# Designing a minibinder for a VOC domain-containing protein

The target is a VOC domain-containing protein from Dacrymycetaceae.

Target sequence: MSAEPTFLVYLPVTDVAASVKWYTTAFGFKVNEATYHPSSYAHIYLGGPSAKESRAQLMLRKFPEAQRWEKEGDKVPVYDLMWDVTEKGKGKEVVDEWLAKVKHTGVKVDLQGTGAEDKEWGTRQFELKDPDGHRVTFYTYL

Starting minibinder: MELHIEVIVEGLENLDPDDPEDMPIVYVFATNDGRLFIVLGKKRDREAIHKRIFARIRRLRREAEQ

Structure prediction before any mutation:
């Protein structure tokens, strides 16, 4: 795979260390230790041997509490992330394999809906909420 | 293969801060072939945004396969 531009998604979180533990335990994200400051921010990645070579990269930064949508409680979902987990040589079962891996970790995850589902818009996907209510979806195409 | 980035802002006029369904959400669609779609829209519009973006993604994928 040639060196393609990659994207780093900035994700506000209330507790950086807790979010790092969640993403690393549930999904196998790795931490860029050179820049990790557990009280303020982390750079985490998935899908490659380093952050630079990974398609999924997040910058987790401690963020002040949201002030404008109080009726959602003390956490406001700000991001809705859709990660394409398509692998060559695999069909839609790649999503089920990811879900099984996540469930096998033993970490309580906030699975949305009934699990992996075929959607009318042509994907198979499962959806989780992270500790701050950000929605995280792994999907592939039907 | 073409790098493809779309950024869309829609429907955020006159937000009601007391209505949790008016909450602005950053929707991020990252494909494994280098396409990125970012939509800033209302929480209430999630399903419509997903339908529209995936229709566009599927069309672009079909065109690339031809």
């Amino acid at each position: 795979m040639s060196a393609e531009p990659t994207f780093l998604v900035y994700l506000p979180v209330t507790d950086v260390a807790a979010s790092v533990k969640w993403y690393t335990t549930a999904f196998g994200f790795k931490v860029n230790e050179a820049t990790y400051h557990p009280s303020s921010y982390a750079h985490i990645y998935l899908g490659g041997p380093s952050a630079k070579e990974s398609r999924a990269q997040l910058m987790l930064r401690k963020f002040p509490e949201a002030q404008r949508w109080e009726k959602e409680g003390d956490k406001v979902p700000v991001y809705d992330l859709m990660w394409d987990v398509t692998e060559k040589g695999k069909g839609k079962e790649v999503v089920d394999e990811w879900l099984a891996k996540v469930k096998h970790t033993g970490v309580k995850v906030d699975l949305q809906g009934t699990g992996a589902e075929d959607k009318e818009w042509g994907t198979r996907q499962f959806e989780l909420k992270d500790p701050d209510g950000h929605r995280v979806t792994f999907y592939t195409y039907l | 293969m073409e790098l493809h980035i779309e950024v869309i802002v829609e429907g955020l006029e006159n937000l009601d801060p007391d209505d949790p369904e008016d909450m602005p959400i950053v929707y991020v669609f990252a494909t494994n072939d280098g396409r990125l779609f970012i939509v800033l829209g209302k929480k209430r519009d999630r399903e419509a945004i997903h339908k529209r973006i995936f229709a566009r993604i599927r069309r672009l994928r079909r065109e690339a396969e031809q």

Every structure here is a computed model of target and binder together, and every binding outcome is predicted from those models rather than measured.

## The binder's second strand and loops

Trial 1. What happens when we change Ala30 to Ile in the binder's second strand?

Prediction: The variant is a better predicted binder and becomes the working design. Like alanine, isoleucine pairs its backbone with target Met82 and Asp84 and rests against Trp83. It also reaches target Val9 and adds a backbone hydrogen bond to Tyr139, while binder Asp19 loses its bond to target Trp69. Side chains branched at the beta carbon suit strands, so isoleucine may steady the pairing.

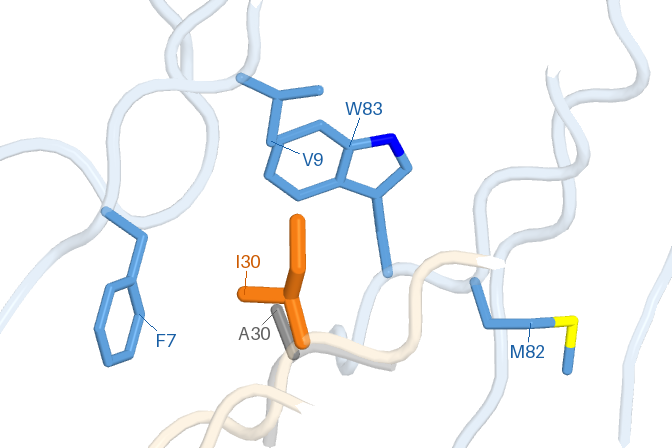
Ala30 to Ile, with the old side chain in gray, the new in orange, and target Phe7, Val9, Met82 and Trp83 in blue. In every panel, a dashed line is a polar contact in that particular model; only those that persist from model to model count as bonds in the text.

Trial 2. In the loop after that strand, does changing Asn32 to Gln matter?

Prediction: Expected affinity is about the same, so Asn32 stays. Both amides lie against target Asp84 and bond to it through their own backbone. The longer side chain trades a hydrogen bond to the backbone of target Thr86 for one to that of Asp84, apparently an even exchange.

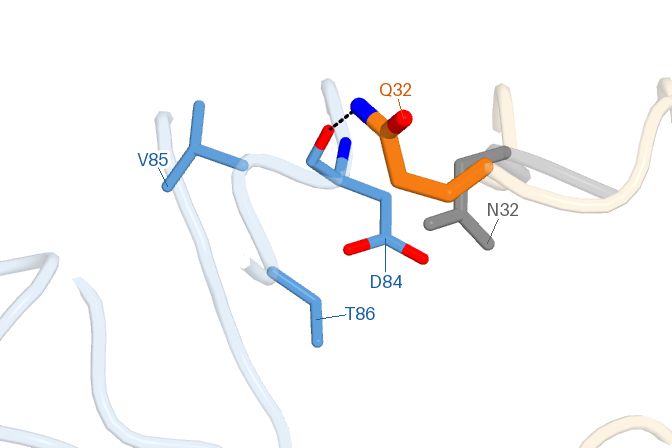
Asn32 to Gln, beside target Asp84, Val85 and Thr86.

Trial 3. What if a binder loop loses a charge, with Asp16 to Asn?

Prediction: Modeled binding hardly changes, and the substitution is set aside. Aspartate only grazes target Trp69, and asparagine makes no lasting contact, so there seems little to gain or lose.

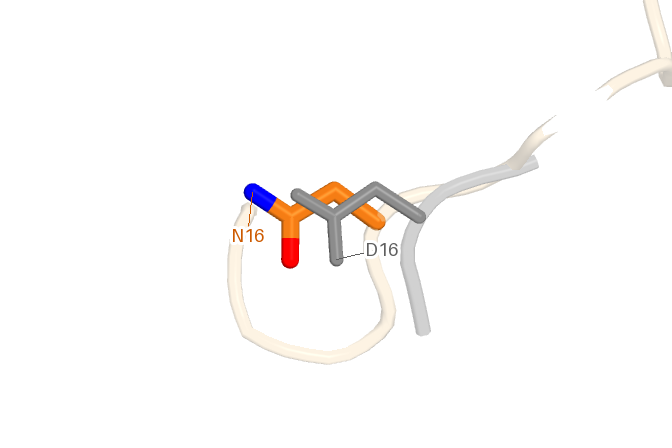
Asp16 to Asn, with no target residue near enough to draw.

Trial 4. How does the second strand respond to Val28 to Thr?

Prediction: The variant is predicted to bind about as well, and Val28 remains. Threonine is more polar but has nearly the same branched shape. It keeps the backbone pairing with target Asp80 and Met82 and the contact with Leu81.

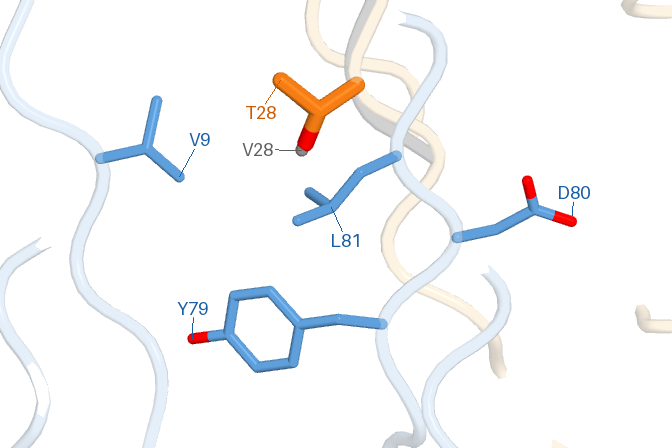
Val28 to Thr, with target Val9, Tyr79, Asp80 and Leu81.

Trial 5. Back in the loop, what follows from Asn32 to Pro?

Prediction: This substitution is predicted to weaken binding greatly and is discarded. Proline touches target Arg55 and Asp84, but the hydrogen bonds to Asp84 and Thr86 vanish, and binder Ile30 loses target Val9 and Tyr139. Proline has no backbone NH to donate and restricts the loop's shape, either of which could explain the cost.

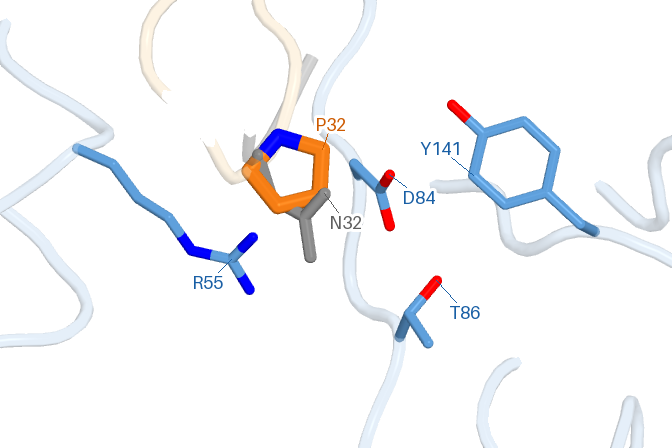
Asn32 to Pro, with target Arg55, Asp84, Thr86 and Tyr141.

## Across the binder's sheet and its margins

Trial 6. On the binder's third strand, what does Leu36 to Tyr do?

Prediction: It is expected to enhance affinity, and Tyr36 joins the working design. Both side chains lean on target Phe7, but an aromatic ring may fit that partner more closely.

Other contacts shift too. Binder Met1, Leu3 and Val28 pick up target Glu4, Thr6 and Phe7, respectively. Binder Leu15 leaves target Trp69, and binder Ile30 leaves target Val9 and Tyr139, so the ring's fit may be only part of the explanation.

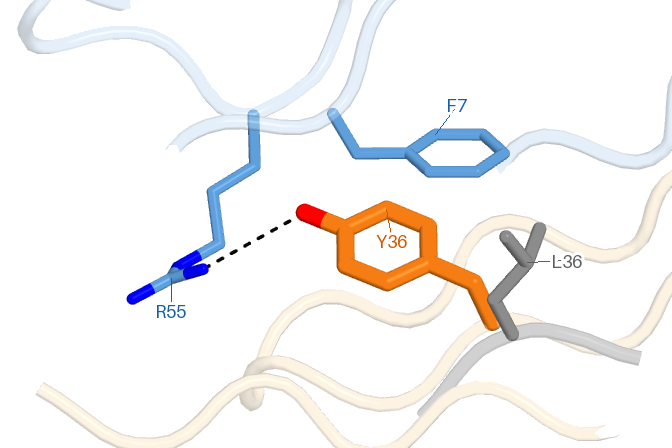
Leu36 to Tyr, near target Phe7 and Arg55.

Trial 7. What comes of combining Met23 to Glu, Phe29 to Ile and Asn32 to Gln?

Prediction: The combination is predicted to bind better, and all three substitutions are carried forward. Loop position 23 exchanges a nonpolar contact with target Val78 for a salt bridge to Lys75. Strand position 29 keeps target Met82 and adds Tyr139, to which binder Ile30 regains its hydrogen bond. Binder Gln32 again bonds to the target backbone at Asp84 in place of Thr86. No single substitution can take the credit, and Gln32 alone was neutral earlier.

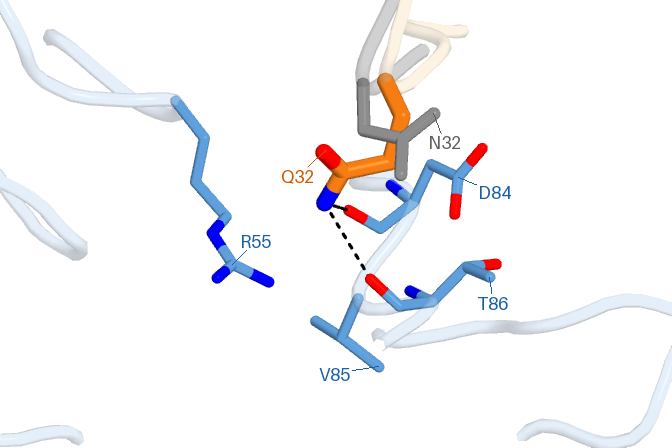
Asn32 to Gln, among target Arg55, Asp84, Val85 and Thr86.

Trial 8. Does Lys43 to Arg, in the loop before the binder's helix, make a difference?

Prediction: Computed binding is essentially unchanged, so Lys43 stays. Lysine has no stable partner on the target in the working design, and arginine, with the same charge, merely brushes target Val78.

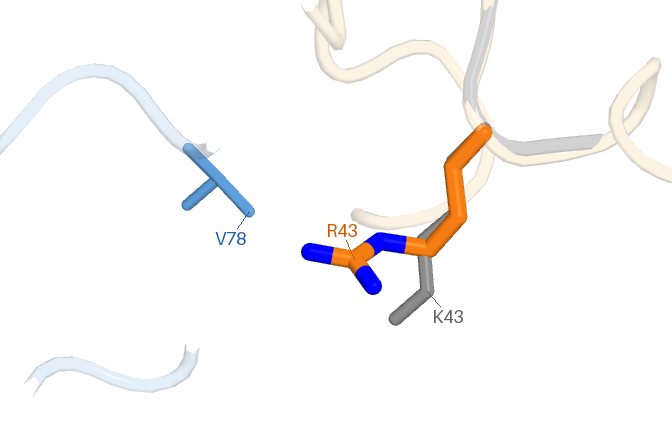
Lys43 to Arg, near target Val78.

Trial 9. What if the branch point moves outward, with Ile30 to Leu?

Prediction: The leucine variant is a poorer predicted binder, and Ile30 is retained. Leucine preserves the backbone bonds and the contact with target Trp83, and even reaches Arg55 and Ala56. The contacts therefore do not explain the loss. One possibility is that beta branching holds this strand in shape better.

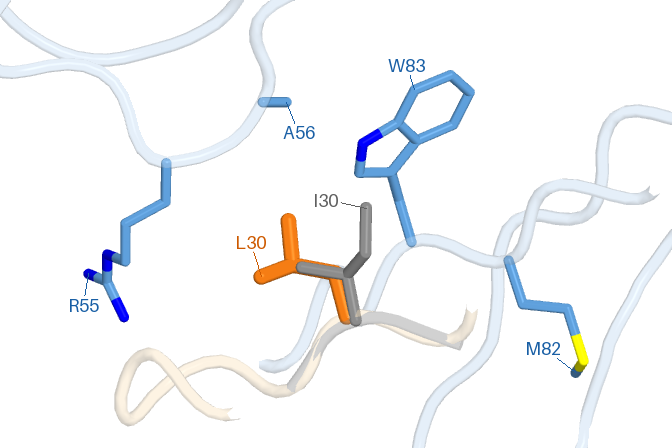
Ile30 to Leu, with target Arg55, Ala56, Met82 and Trp83.

## The binder's helix and its surroundings

Trial 10. Toward the end of the helix, how does Ile57 to Trp fare?

Prediction: It is expected to reduce affinity and is not kept. Both residues sit against target Tyr141, and tryptophan adds a hydrogen bond to it. Nothing in these contacts accounts for the decline, though the large ring may be awkward to accommodate.

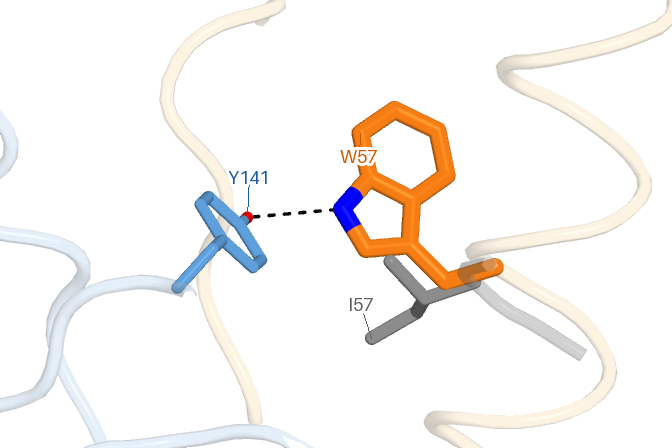
Ile57 to Trp, beside target Tyr141.

Trial 11. What about Ile38 to Thr in the third strand, together with Arg46 to Ser and His50 to Tyr in the helix?

Prediction: This variant is predicted to bind worse, leaving the working design as it was. Thr38 retains little of isoleucine's contact with target Phe7. Ser46 hydrogen-bonds to target Arg135 but gives up arginine's salt bridges to Asp80 and Glu127. Tyr50 keeps histidine's contacts with target Met82 and Trp121 and adds hydrogen bonds to Asp80 and Arg135.

The bridge from binder Glu23 to target Lys75 also disappears. The new bonds seem not to repay the lost charge pairs and packing, although the individual effects cannot be separated.

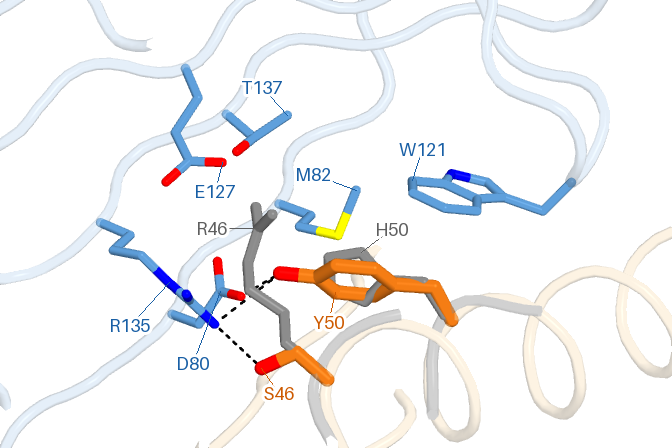
His50 to Tyr and Arg46 to Ser, with target Asp80, Met82, Trp121, Glu127 and Arg135.

Trial 12. What is the joint effect of Leu3 to Val near the N-terminus, Ile30 to Val in the strand and Phe54 to His in the helix?

Prediction: Expected affinity stays level, and none is adopted. Val3 only skims target Pro5, where leucine made firm contact. Val30, still beta-branched, keeps isoleucine's interactions. His54 takes phenylalanine's place among target Met82, Trp121, Thr123, Tyr139 and Tyr141, adding a hydrogen bond to the last. Each may be neutral, or gains and losses may cancel.

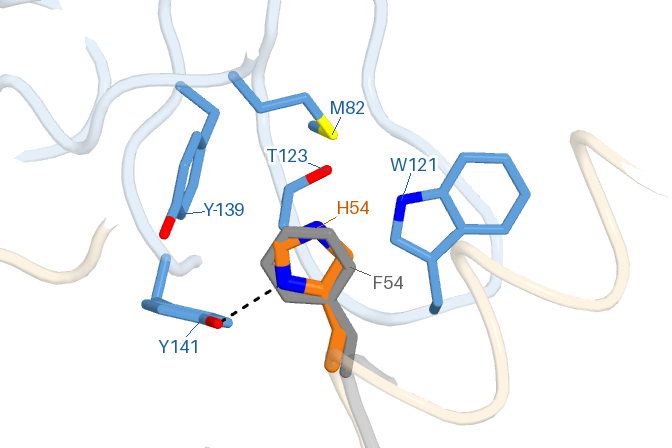
Phe54 to His, among target Met82, Trp121, Thr123, Tyr139 and Tyr141.

Trial 13. At the end of the second strand, what does Thr31 to Tyr bring?

Prediction: The result is a far poorer predicted binder, so Thr31 stays. Either residue makes only glancing contact with target Asp84, Tyr139 and Tyr141, which leaves the large drop unexplained. Perhaps the binder's own structure needs a small, beta-branched residue here.

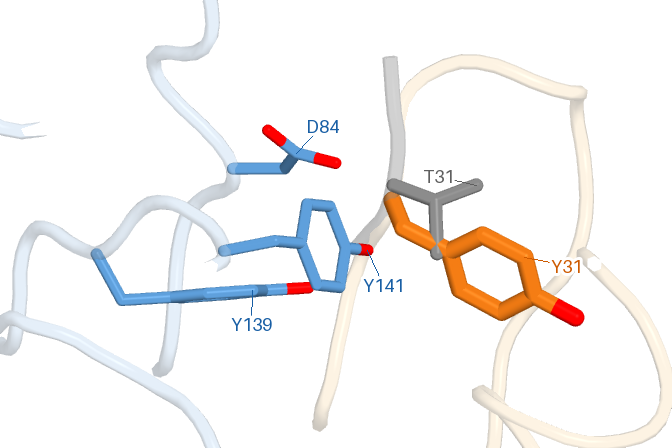
Thr31 to Tyr, near target Asp84, Tyr139 and Tyr141.

Trial 14. Early in the helix, what happens with Arg46 to Pro?

Prediction: The substitution is predicted to weaken binding and is dropped. Proline loses the salt bridges to target Asp80 and Glu127 and scarcely reaches Arg135. Binder Lys43 gains a backbone bond to target Arg135, but binder Ile25 and Val26 lose their hold on target Val78. As with the serine variant, arginine's bridges appear worth its closeness to the like-charged Arg135.

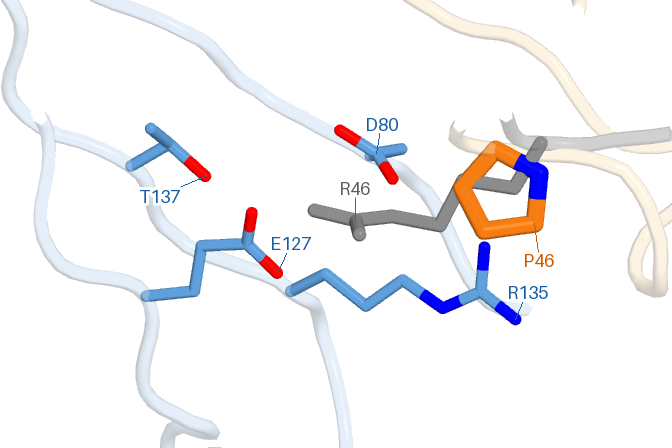
Arg46 to Pro, with target Asp80, Glu127, Arg135 and Thr137.

## The ends of the paired strands

Trial 15. With glutamine now in the binder's loop, what does Gln32 to Pro do?

Prediction: It is expected to reduce affinity sharply, and Gln32 remains. Proline still lies against target Asp84, but both backbone and side-chain hydrogen bonding to it are gone. This echoes trial 5 and suggests that touching Asp84 is not enough.

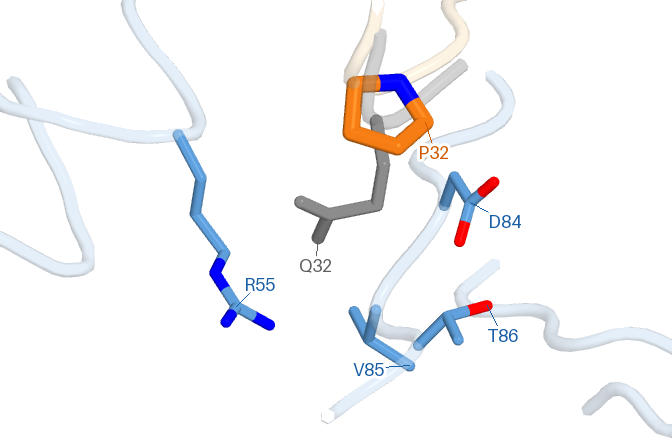
Gln32 to Pro, beside target Arg55, Asp84, Val85 and Thr86.

Trial 16. At the other end of the pairing, does Val26 to Ile change anything?

Prediction: The two are comparable predicted binders, so Val26 stays. Both pair with the backbone of target Val78 and Asp80 and rest on Tyr79. The extra carbon finds no new partner.

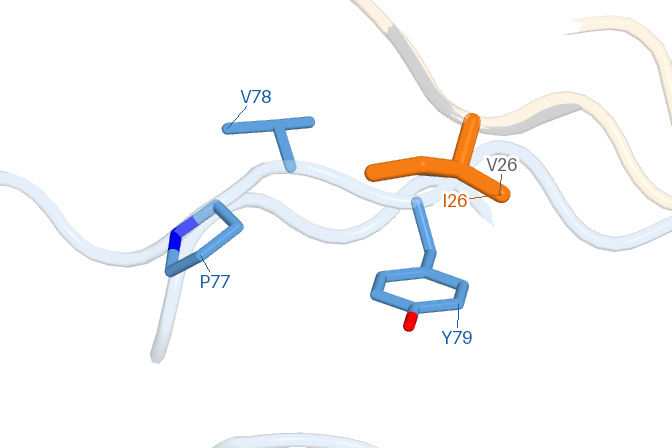
Val26 to Ile, with target Pro77, Val78 and Tyr79.

Trial 17. What if the loop's amide is shortened again, with Gln32 to Asn?

Prediction: Modeled affinity is much the same, and the working design keeps Gln32. The side-chain hydrogen bond returns to the backbone of target Thr86, while the binder's backbone bond to target Asp84 persists. As in trial 2, the amides look interchangeable.

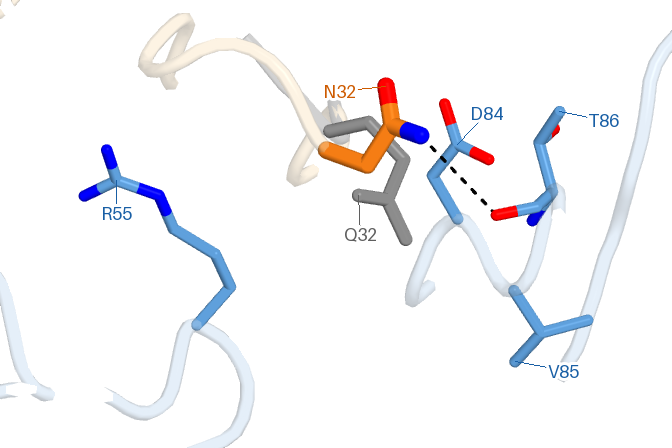
Gln32 to Asn, beside target Arg55, Asp84, Val85 and Thr86.

## The interface as a whole

The best design carries Met23 to Glu, Phe29 to Ile, Ala30 to Ile, Asn32 to Gln and Leu36 to Tyr. It is predicted to bind far better than the starting design, and its interface is modeled with confidence.

Final sequence: MELHIEVIVEGLENLDPDDPEDEPIVYVIITQDGRYFIVLGKKRDREAIHKRIFARIRRLRREAEQ

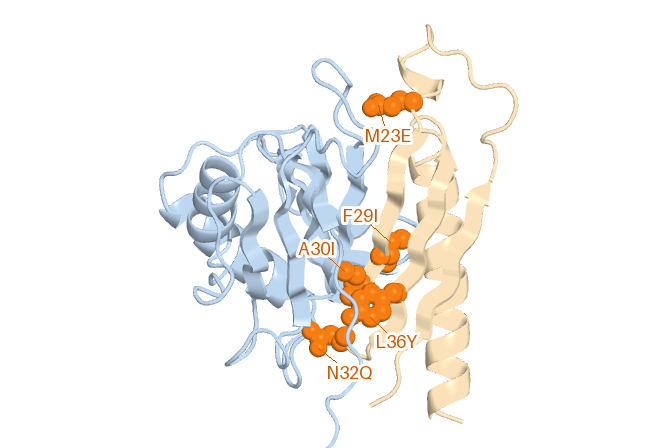
The final complex, with the target in pale blue, the binder in pale orange and side chains that differ from the start as orange spheres.

The predictions favor a binder strand whose positions 26, 28 and 30 pair with the target backbone from Val78 to Asp84. Beta-branched residues suit these positions, with isoleucine preferred to alanine or leucine at 30. They also favor either amide at 32 and tyrosine over leucine at 36, against target Phe7. Binder Glu23 and Ile29 have support only as part of a combination.

On the helix, the models favor Arg46 facing target Asp80 and Glu127, and they place rings at 50 and 54 over target Met82 and Trp121. They argue against proline at binder position 32 or 46, tyrosine at 31 and tryptophan at 57, and against the combination that trades salt bridges and Phe7 packing for extra hydrogen bonds.